# Nanobody substitutions against an integron-associated protein

The target is an integron-associated effector binding protein domain-containing protein from Alteromonadales.

Target sequence: MEVKSINLRSSTADCKEQPTVEWSNFDLSVRFKNWMNEDVQLNFFDVPHFKFLSSDESTVSNLSDDQVYEVQSSDLLENLIQCDEIAAEEGFKHWFIGFNEIGSFIEVVFRSFTEK

Starting nanobody, numbered sequentially along the chain: QVQLQESGGGLVQAGGSLRLSCTTSGFTFNTGAASWFRQAPGEEREFVGAIDWRSGRTDYADSVEGRFTISRDNAKNTFYLQMNSLKTEDTAVYYCARPRDGYFYTNLSDYYGVWGQGTQVTVSS

Predicted structure:
Amino acid sequence: MEVKSINLRSSTADCKEQPTVEWSNFDLSVRFKNWMNEDVQLNFFDVPHFKFLSSDESTVSNLSDDQVYEVQSSDLLENLIQCDEIAAEEGFKHWFIGFNEIGSFIEVVFRSFTEK
Amino acid sequence: QVQLQESGGGLVQAGGSLRLSCTTSGFTFNTGAASWFRQAPGEEREFVGAIDWRSGRTDYADSVEGRFTISRDNAKNTFYLQMNSLKTEDTAVYYCARPRDGYFYTNLSDYYGVWGQGTQVTVSS
């Protein structure tokens, strides 16, 4: 799996608490406190897929869980296209968002996002 | 080559209104997303709002929510920022921008690859 590092405004590293996740009407909200105890909210729009992964899972075991990655040439996106869940020209992204203090990633497929 | 051109900036009294325009050449806005950003002297570029052309979803910075509205005119290949109830804090150079990949929006300026030259908006008290 080939990935590219993503730079958000806020770091997900060293967050003491498990992030709060809310999915509604295909929008995913991820709320956490960063290492400076500041509230951060990531909003992902048009989300057909998301899940939690342990950092030990083979899919992500080679990734640093203190970073955010975009998957290049995603097999998951290709699979969703072949199943007519999404269309190729819709510009969906496939990310892994690492939370090192809880040893996990959030995997998300989405069209657009904001960081508040 | 893709180009963006802002217009409609100027001097306005607090409480007033302005409408900014962004016109493009070299592509159409018929797919993907476009955004407005602003920058005051000595500050980083700040997200103002975005529109996803396909779904029509709009998103705005909290500081402008309820006062600013993004709209489009596909026939003129133009999109607009209607700014109402202007405050002195809205004083900035306003930029329109298109995402580097053309398809999605974000409030993070690093994801934008095509920028206009900017238009100055000055709100006097």

All structures and binding effects described here come from computation, not measurement.

## 1. Candidate F29->S/T106->W

What is the effect of F29->S/T106->W on binding to the target?

Prediction: Strongly negative, so the starting design remains the baseline. In the binder's CDR3, T106 rests against target F113 and hydrogen-bonds to its backbone, while F29 in CDR1 makes no lasting contact. The candidate has no reliable bound pose. Tryptophan may be too bulky to replace threonine here, but losing F29 could also unsettle the nanobody itself.

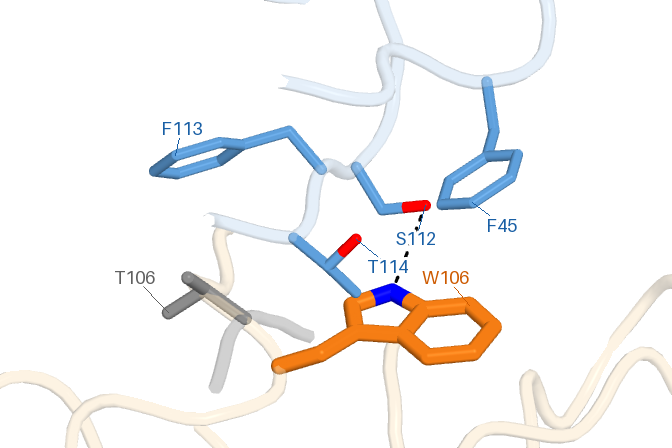
T106->W is shown with the old side chain in gray, the new one in orange, and target F45, S112, F113 and T114 in blue. Each close-up shows one of several predicted models, with close polar atoms joined by dashes; the discussion ignores those that don't recur across predictions.

## 2. Candidate L108->A

Is L108->A likely to hurt the interaction with the target?

Prediction: Yes, it likely hurts it badly, and the baseline stays. Binder L108, in CDR3, lies against target R9 and F113. With alanine, no convincing complex emerges, probably because a methyl group cannot cover the surface that leucine buries.

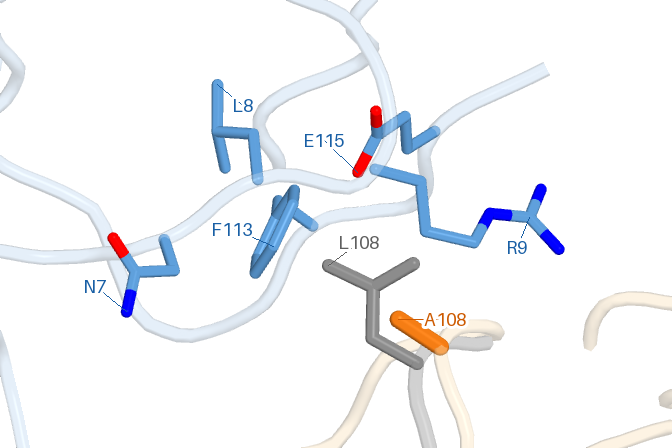
L108->A is shown beside target N7, L8, R9, F113 and E115.

## 3. Candidate Y103->R/Y111->R

What binding outcome is expected for Y103->R/Y111->R relative to the baseline?

Prediction: Likely much impaired, and neither substitution is kept. These CDR3 tyrosines meet different parts of the target: Y103 touches target G91, and Y111 leans on target F113. The candidate cannot be placed with confidence. Flexible, charged arginines may be poor replacements for aromatic packing, though either could be responsible.

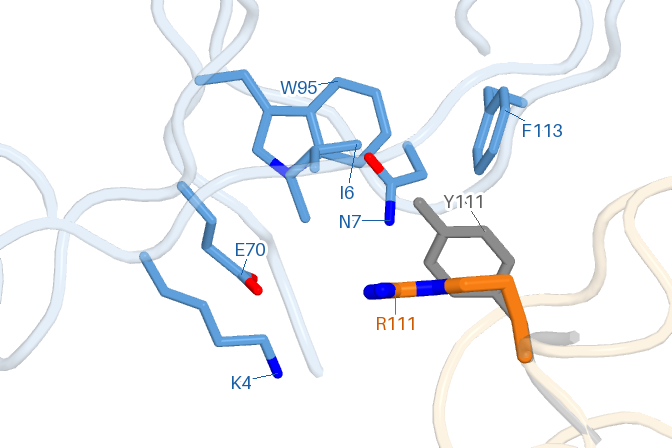
Y111->R is overlaid on the baseline pose near target K4, I6, N7, E70, W95 and F113.

## 4. Candidate T106->L/N107->L

Does T106->L/N107->L compromise recognition of the target?

Prediction: Yes, recognition is severely compromised, so the baseline holds. Binder T106 and N107 hydrogen-bond to the target backbone at F113 and E115, respectively, and N107 also sits against target T114. Leucine side chains cannot make such bonds, which may be why the candidate finds no dependable pose.

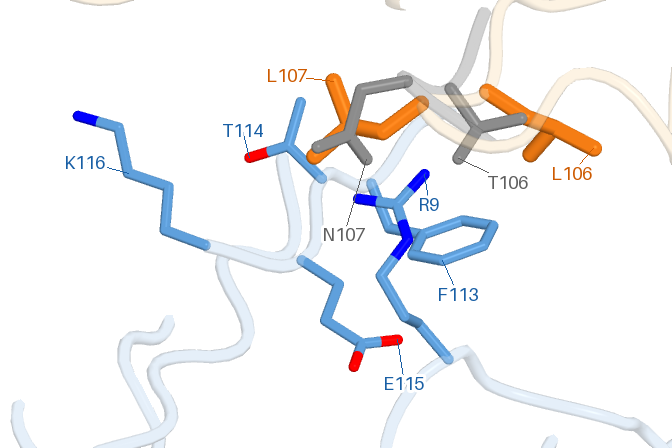
T106->L/N107->L is overlaid on the baseline pose beside target R9 and F113 through K116.

## 5. Candidate R57->I

Would R57->I make a stronger or a weaker candidate for binding the target?

Prediction: Far weaker, it seems, and arginine stays. Binder R57, in CDR2, forms salt bridges with target D27 and D46 while lying against target F45. The isoleucine variant has no well-defined binding mode, suggesting that a hydrophobic side chain alone is not enough at this acidic patch.

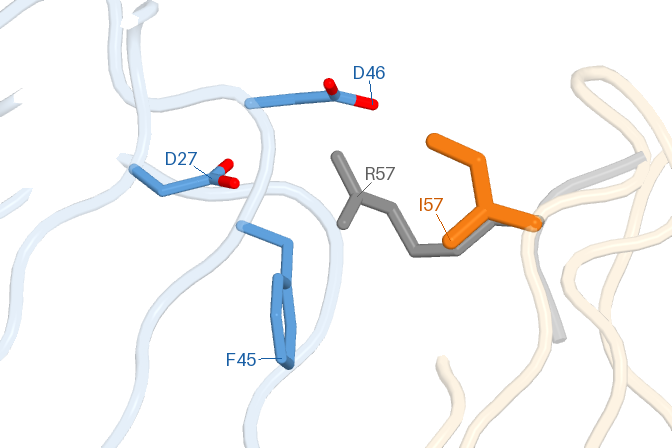
R57->I is shown with target D27, F45 and D46.

## 6. Candidate D52->S/Y103->H

How does D52->S/Y103->H affect this binder compared with the baseline?

Prediction: It probably underperforms by a wide margin, and is dropped. Binder D52, in CDR2, forms a salt bridge with target R111, and binder Y103 contacts target G91. The candidate's placement is uncertain. Losing the charge that pairs with R111 is a plausible cause, but the two substitutions are not separated here.

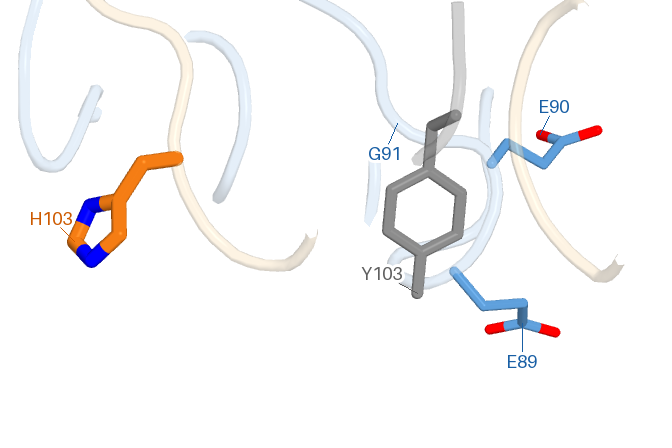
Y103->H is overlaid on the baseline pose near target E89, E90 and G91.

## 7. Candidate Y103->H/S109->P

What is the effect of Y103->H/S109->P on binding?

Prediction: Positive, and this candidate becomes the baseline. Binder H103 keeps the contact with target G91 and adds a hydrogen bond from its own backbone to target R111. Also in CDR3, S109 has no persistent contact, and its replacement only grazes target R9.

Proline might help by restricting the loop's shape, although neither substitution can be credited alone. Histidine is tolerated here, which points tentatively to D52->S as the problem in candidate 6.

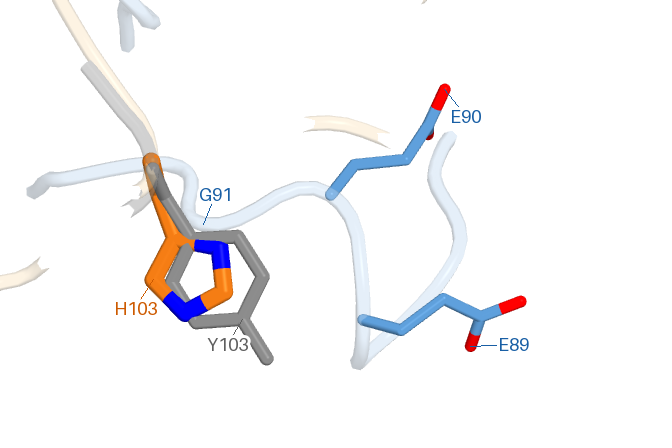
Y103->H is shown beside target E89, E90 and G91.

## 8. Candidate D59->I/H103->E

Is D59->I/H103->E likely to harm the interaction?

Prediction: Yes, it likely does, so candidate 7 remains the baseline. In CDR2, D59 only brushes target F45 and T114, whereas I59 settles against F45. Binder E103 still touches target G91, but the backbone hydrogen bond to target R111 is gone. That loss, or a negative charge near target E89 and E90, may outweigh the new packing, though removing D59 could also contribute.

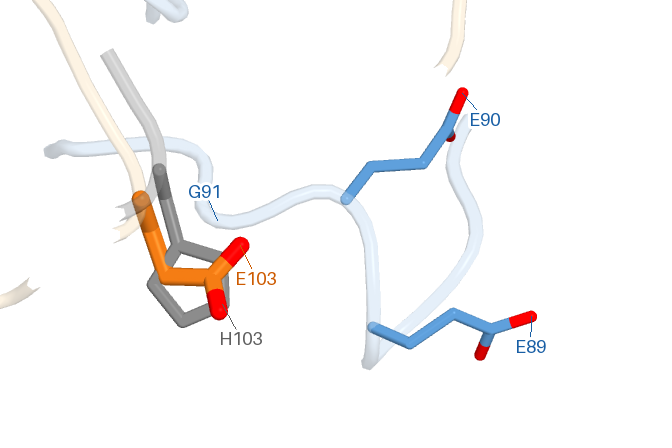
H103->E is shown with target E89, E90 and G91.

## 9. Candidate R54->S

What is the expected binding outcome of R54->S relative to the baseline?

Prediction: Likely comparable, and the substitution is not adopted. Binder R54, in CDR2, forms salt bridges with target D46 and E90, but also presses against the like-charged target R111. Serine retains only a glancing contact with R111. The lost attraction and the relieved repulsion may roughly cancel.

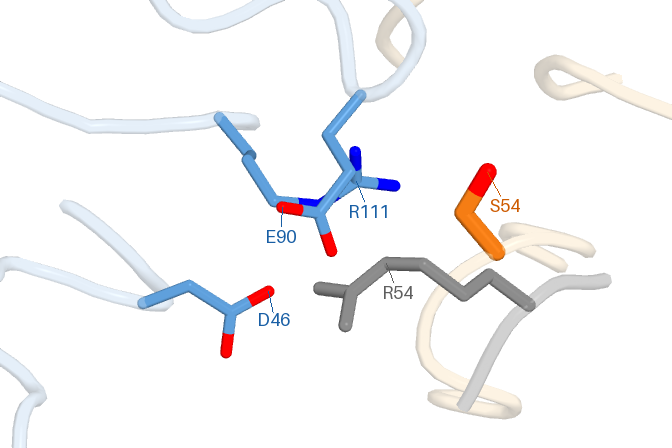
R54->S is shown among target D46, E90 and R111.

## 10. Candidate F104->V/Y105->F

Does F104->V/Y105->F compromise recognition of the target?

Prediction: No, recognition improves, and both CDR3 substitutions enter the baseline. Binder F104 lies against target K93 and S112, while the smaller V104 fits against target G91, R111 and S112. Binder F105 preserves the tyrosine's packing with target F45 and S112, along with its backbone hydrogen bonds to target S112 and F113. Elsewhere, binder D59 gains a salt bridge with target K116.

The trimmed side chains may let the loop seat more comfortably, but their separate contributions are unknown.

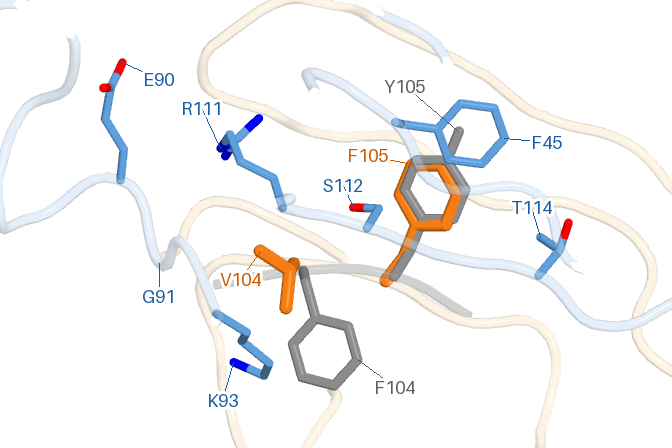
F104->V/Y105->F is shown with target F45, G91, K93, R111 and S112.

## 11. Candidate F105->S

Would the F105->S variant bind more strongly or more weakly?

Prediction: Much more weakly, it seems, so candidate 10 remains the baseline. Binder F105 nestles against target F45 and S112 and pairs backbone to backbone with target F113. Serine could in principle keep the backbone bonds, yet it yields no trustworthy pose. The ring's packing probably holds this segment in place.

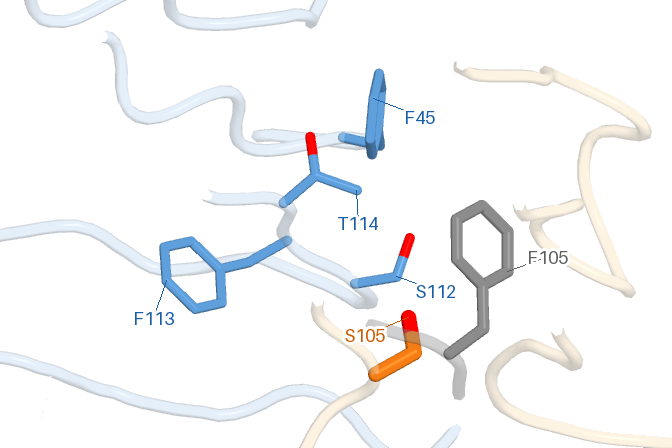
F105->S is shown beside target F45, S112, F113 and T114.

## 12. Candidate R57->W/F105->L

How does R57->W/F105->L fare against the baseline?

Prediction: It probably falls far short, and is set aside. Binder W57 contacts target F45 and S112 but lacks arginine's salt bridges to target D27 and D46. Binder L105 keeps only the backbone pairing with target F113, and binder V104 shifts from target G91 and R111 toward K93 and F113. Candidates 5 and 11 suggest that both substituted positions are sensitive, so either change could be costly.

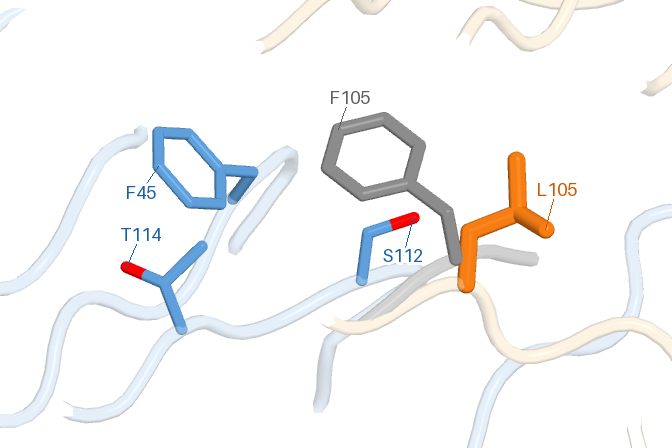
F105->L is shown with target F45, S112 and T114.

## 13. Candidate P109->A

What is the effect of P109->A on binding?

Prediction: Neutral, and proline stays. Neither residue makes a sustained contact with the target here. Proline's rigid ring therefore seems dispensable in this baseline, which weakens the idea that loop stiffening explains candidate 7.

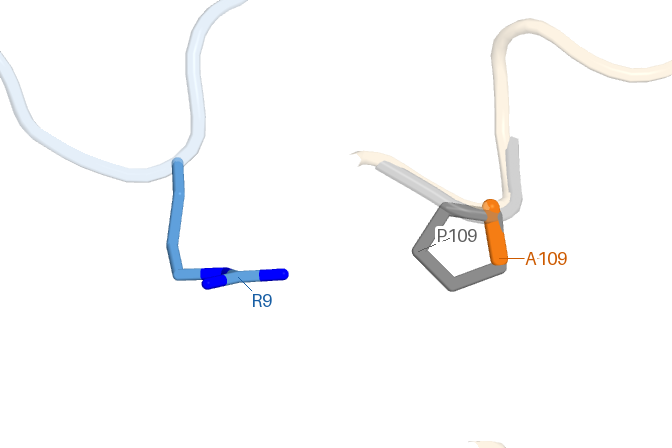
P109->A is shown with target R9.

## 14. Candidate V104->E/N107->Q

Is V104->E/N107->Q likely to hurt the interaction?

Prediction: Yes, probably severely, and the baseline is unchanged. Binder V104 sits against target G91, R111 and S112, while binder N107 bonds to the backbone of target E115. No credible bound arrangement is found for the candidate. Glutamate may bury a charge in a snug site, or the longer glutamine may misplace the hydrogen-bonding amide.

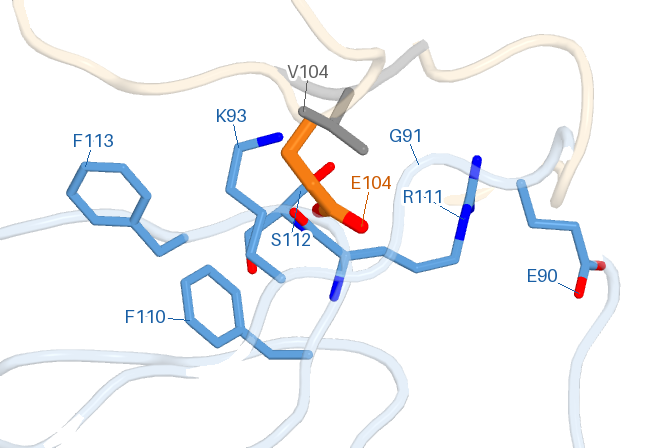
V104->E is overlaid on the baseline pose near target E90, G91, K93, R111 and S112.

## 15. Candidate H103->Y

What binding outcome is expected for H103->Y relative to the baseline?

Prediction: Likely improved, and this candidate becomes the baseline. Binder H103 hydrogen-bonds to the backbone of target E89 and, through its own backbone, to target R111. Tyrosine occupies a different site, packing against target K93, W95 and F113 and hydrogen-bonding to target E70 and W95. Its large ring and polar tip appear well matched to that mixed surface.

In the starting design, the same tyrosine touches only target G91. The intervening substitutions at binder positions 104, 105 and 109 may be what lets it reach the new site.

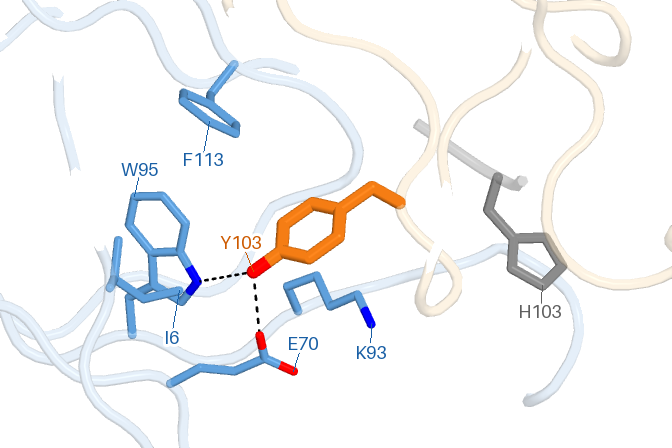
H103->Y is shown with the old binder overlaid on the new pose, near target I6, E70, K93, W95 and F113.

## 16. Candidate D52->E/Y111->T

Does D52->E/Y111->T compromise recognition of the target?

Prediction: Yes, recognition is greatly compromised, and neither substitution is kept. Binder E52 maintains the salt bridge with target R111, but binder T111 loses tyrosine's packing against target F113 and its bond to the backbone of target N7. Binder Y103 also loses its contact with F113, and binder T106 its hydrogen bond there.

New links from binder Y60 and D62 to target K116, and from binder N107 to target F113, apparently do not compensate. The contacts point toward Y111->T, although it is never tested alone.

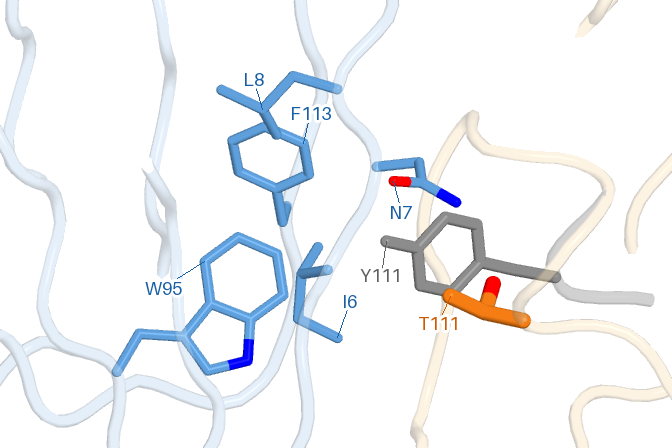
Y111->T is shown beside target I6, N7, L8, W95 and F113.

## The final design

Candidate 15 is the best overall and is predicted to bind far better than the starting nanobody. Its net substitutions are F104->V/Y105->F/S109->P, since position 103 returns to tyrosine.

Final sequence: QVQLQESGGGLVQAGGSLRLSCTTSGFTFNTGAASWFRQAPGEEREFVGAIDWRSGRTDYADSVEGRFTISRDNAKNTFYLQMNSLKTEDTAVYYCARPRDGYVFTNLPDYYGVWGQGTQVTVSS

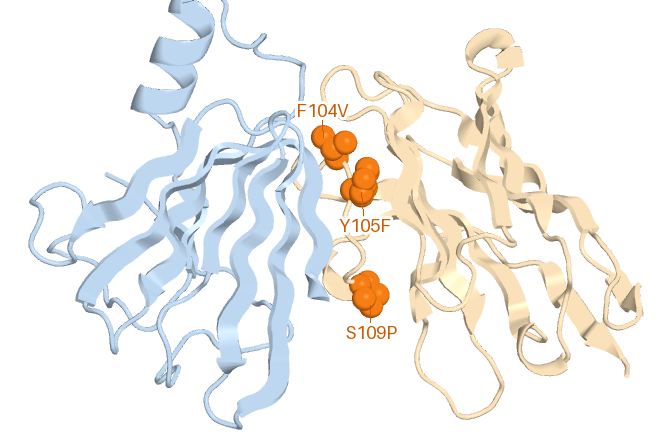
The final complex is shown with the target in pale blue, the binder in pale orange, and the side chains that differ from the start as orange spheres.

## What this target wants from a binder

The predictions favor a CDR3 that runs along the target strand from R111 to E115 and surrounds target F113. Single substitutions give the clearest support to tyrosine at binder position 103, given the final loop, an aromatic ring at 105 against target F45, and leucine's hydrophobic bulk at 108. Paired substitutions suggest a compact, nonpolar residue at 104, short hydrogen-bonding side chains at 106 and 107, and tyrosine at 111.

In CDR2, the predictions favor complementary charges, above all binder R57 facing target D27 and D46. Binder D52 opposite target R111 and binder D59 opposite target K116 also look worth keeping, on less direct evidence. Binder positions 54 and 109 appear more forgiving, accepting serine and alanine, respectively.

The changes to avoid are those expected to weaken binding: removing the positive charge at binder position 57, or shrinking the side chains at 105 or 108. Candidates that put charges at 103, 104 or 111, or large hydrophobic groups at 106 and 107, also fare poorly in the predictions, although those changes appear only in combination.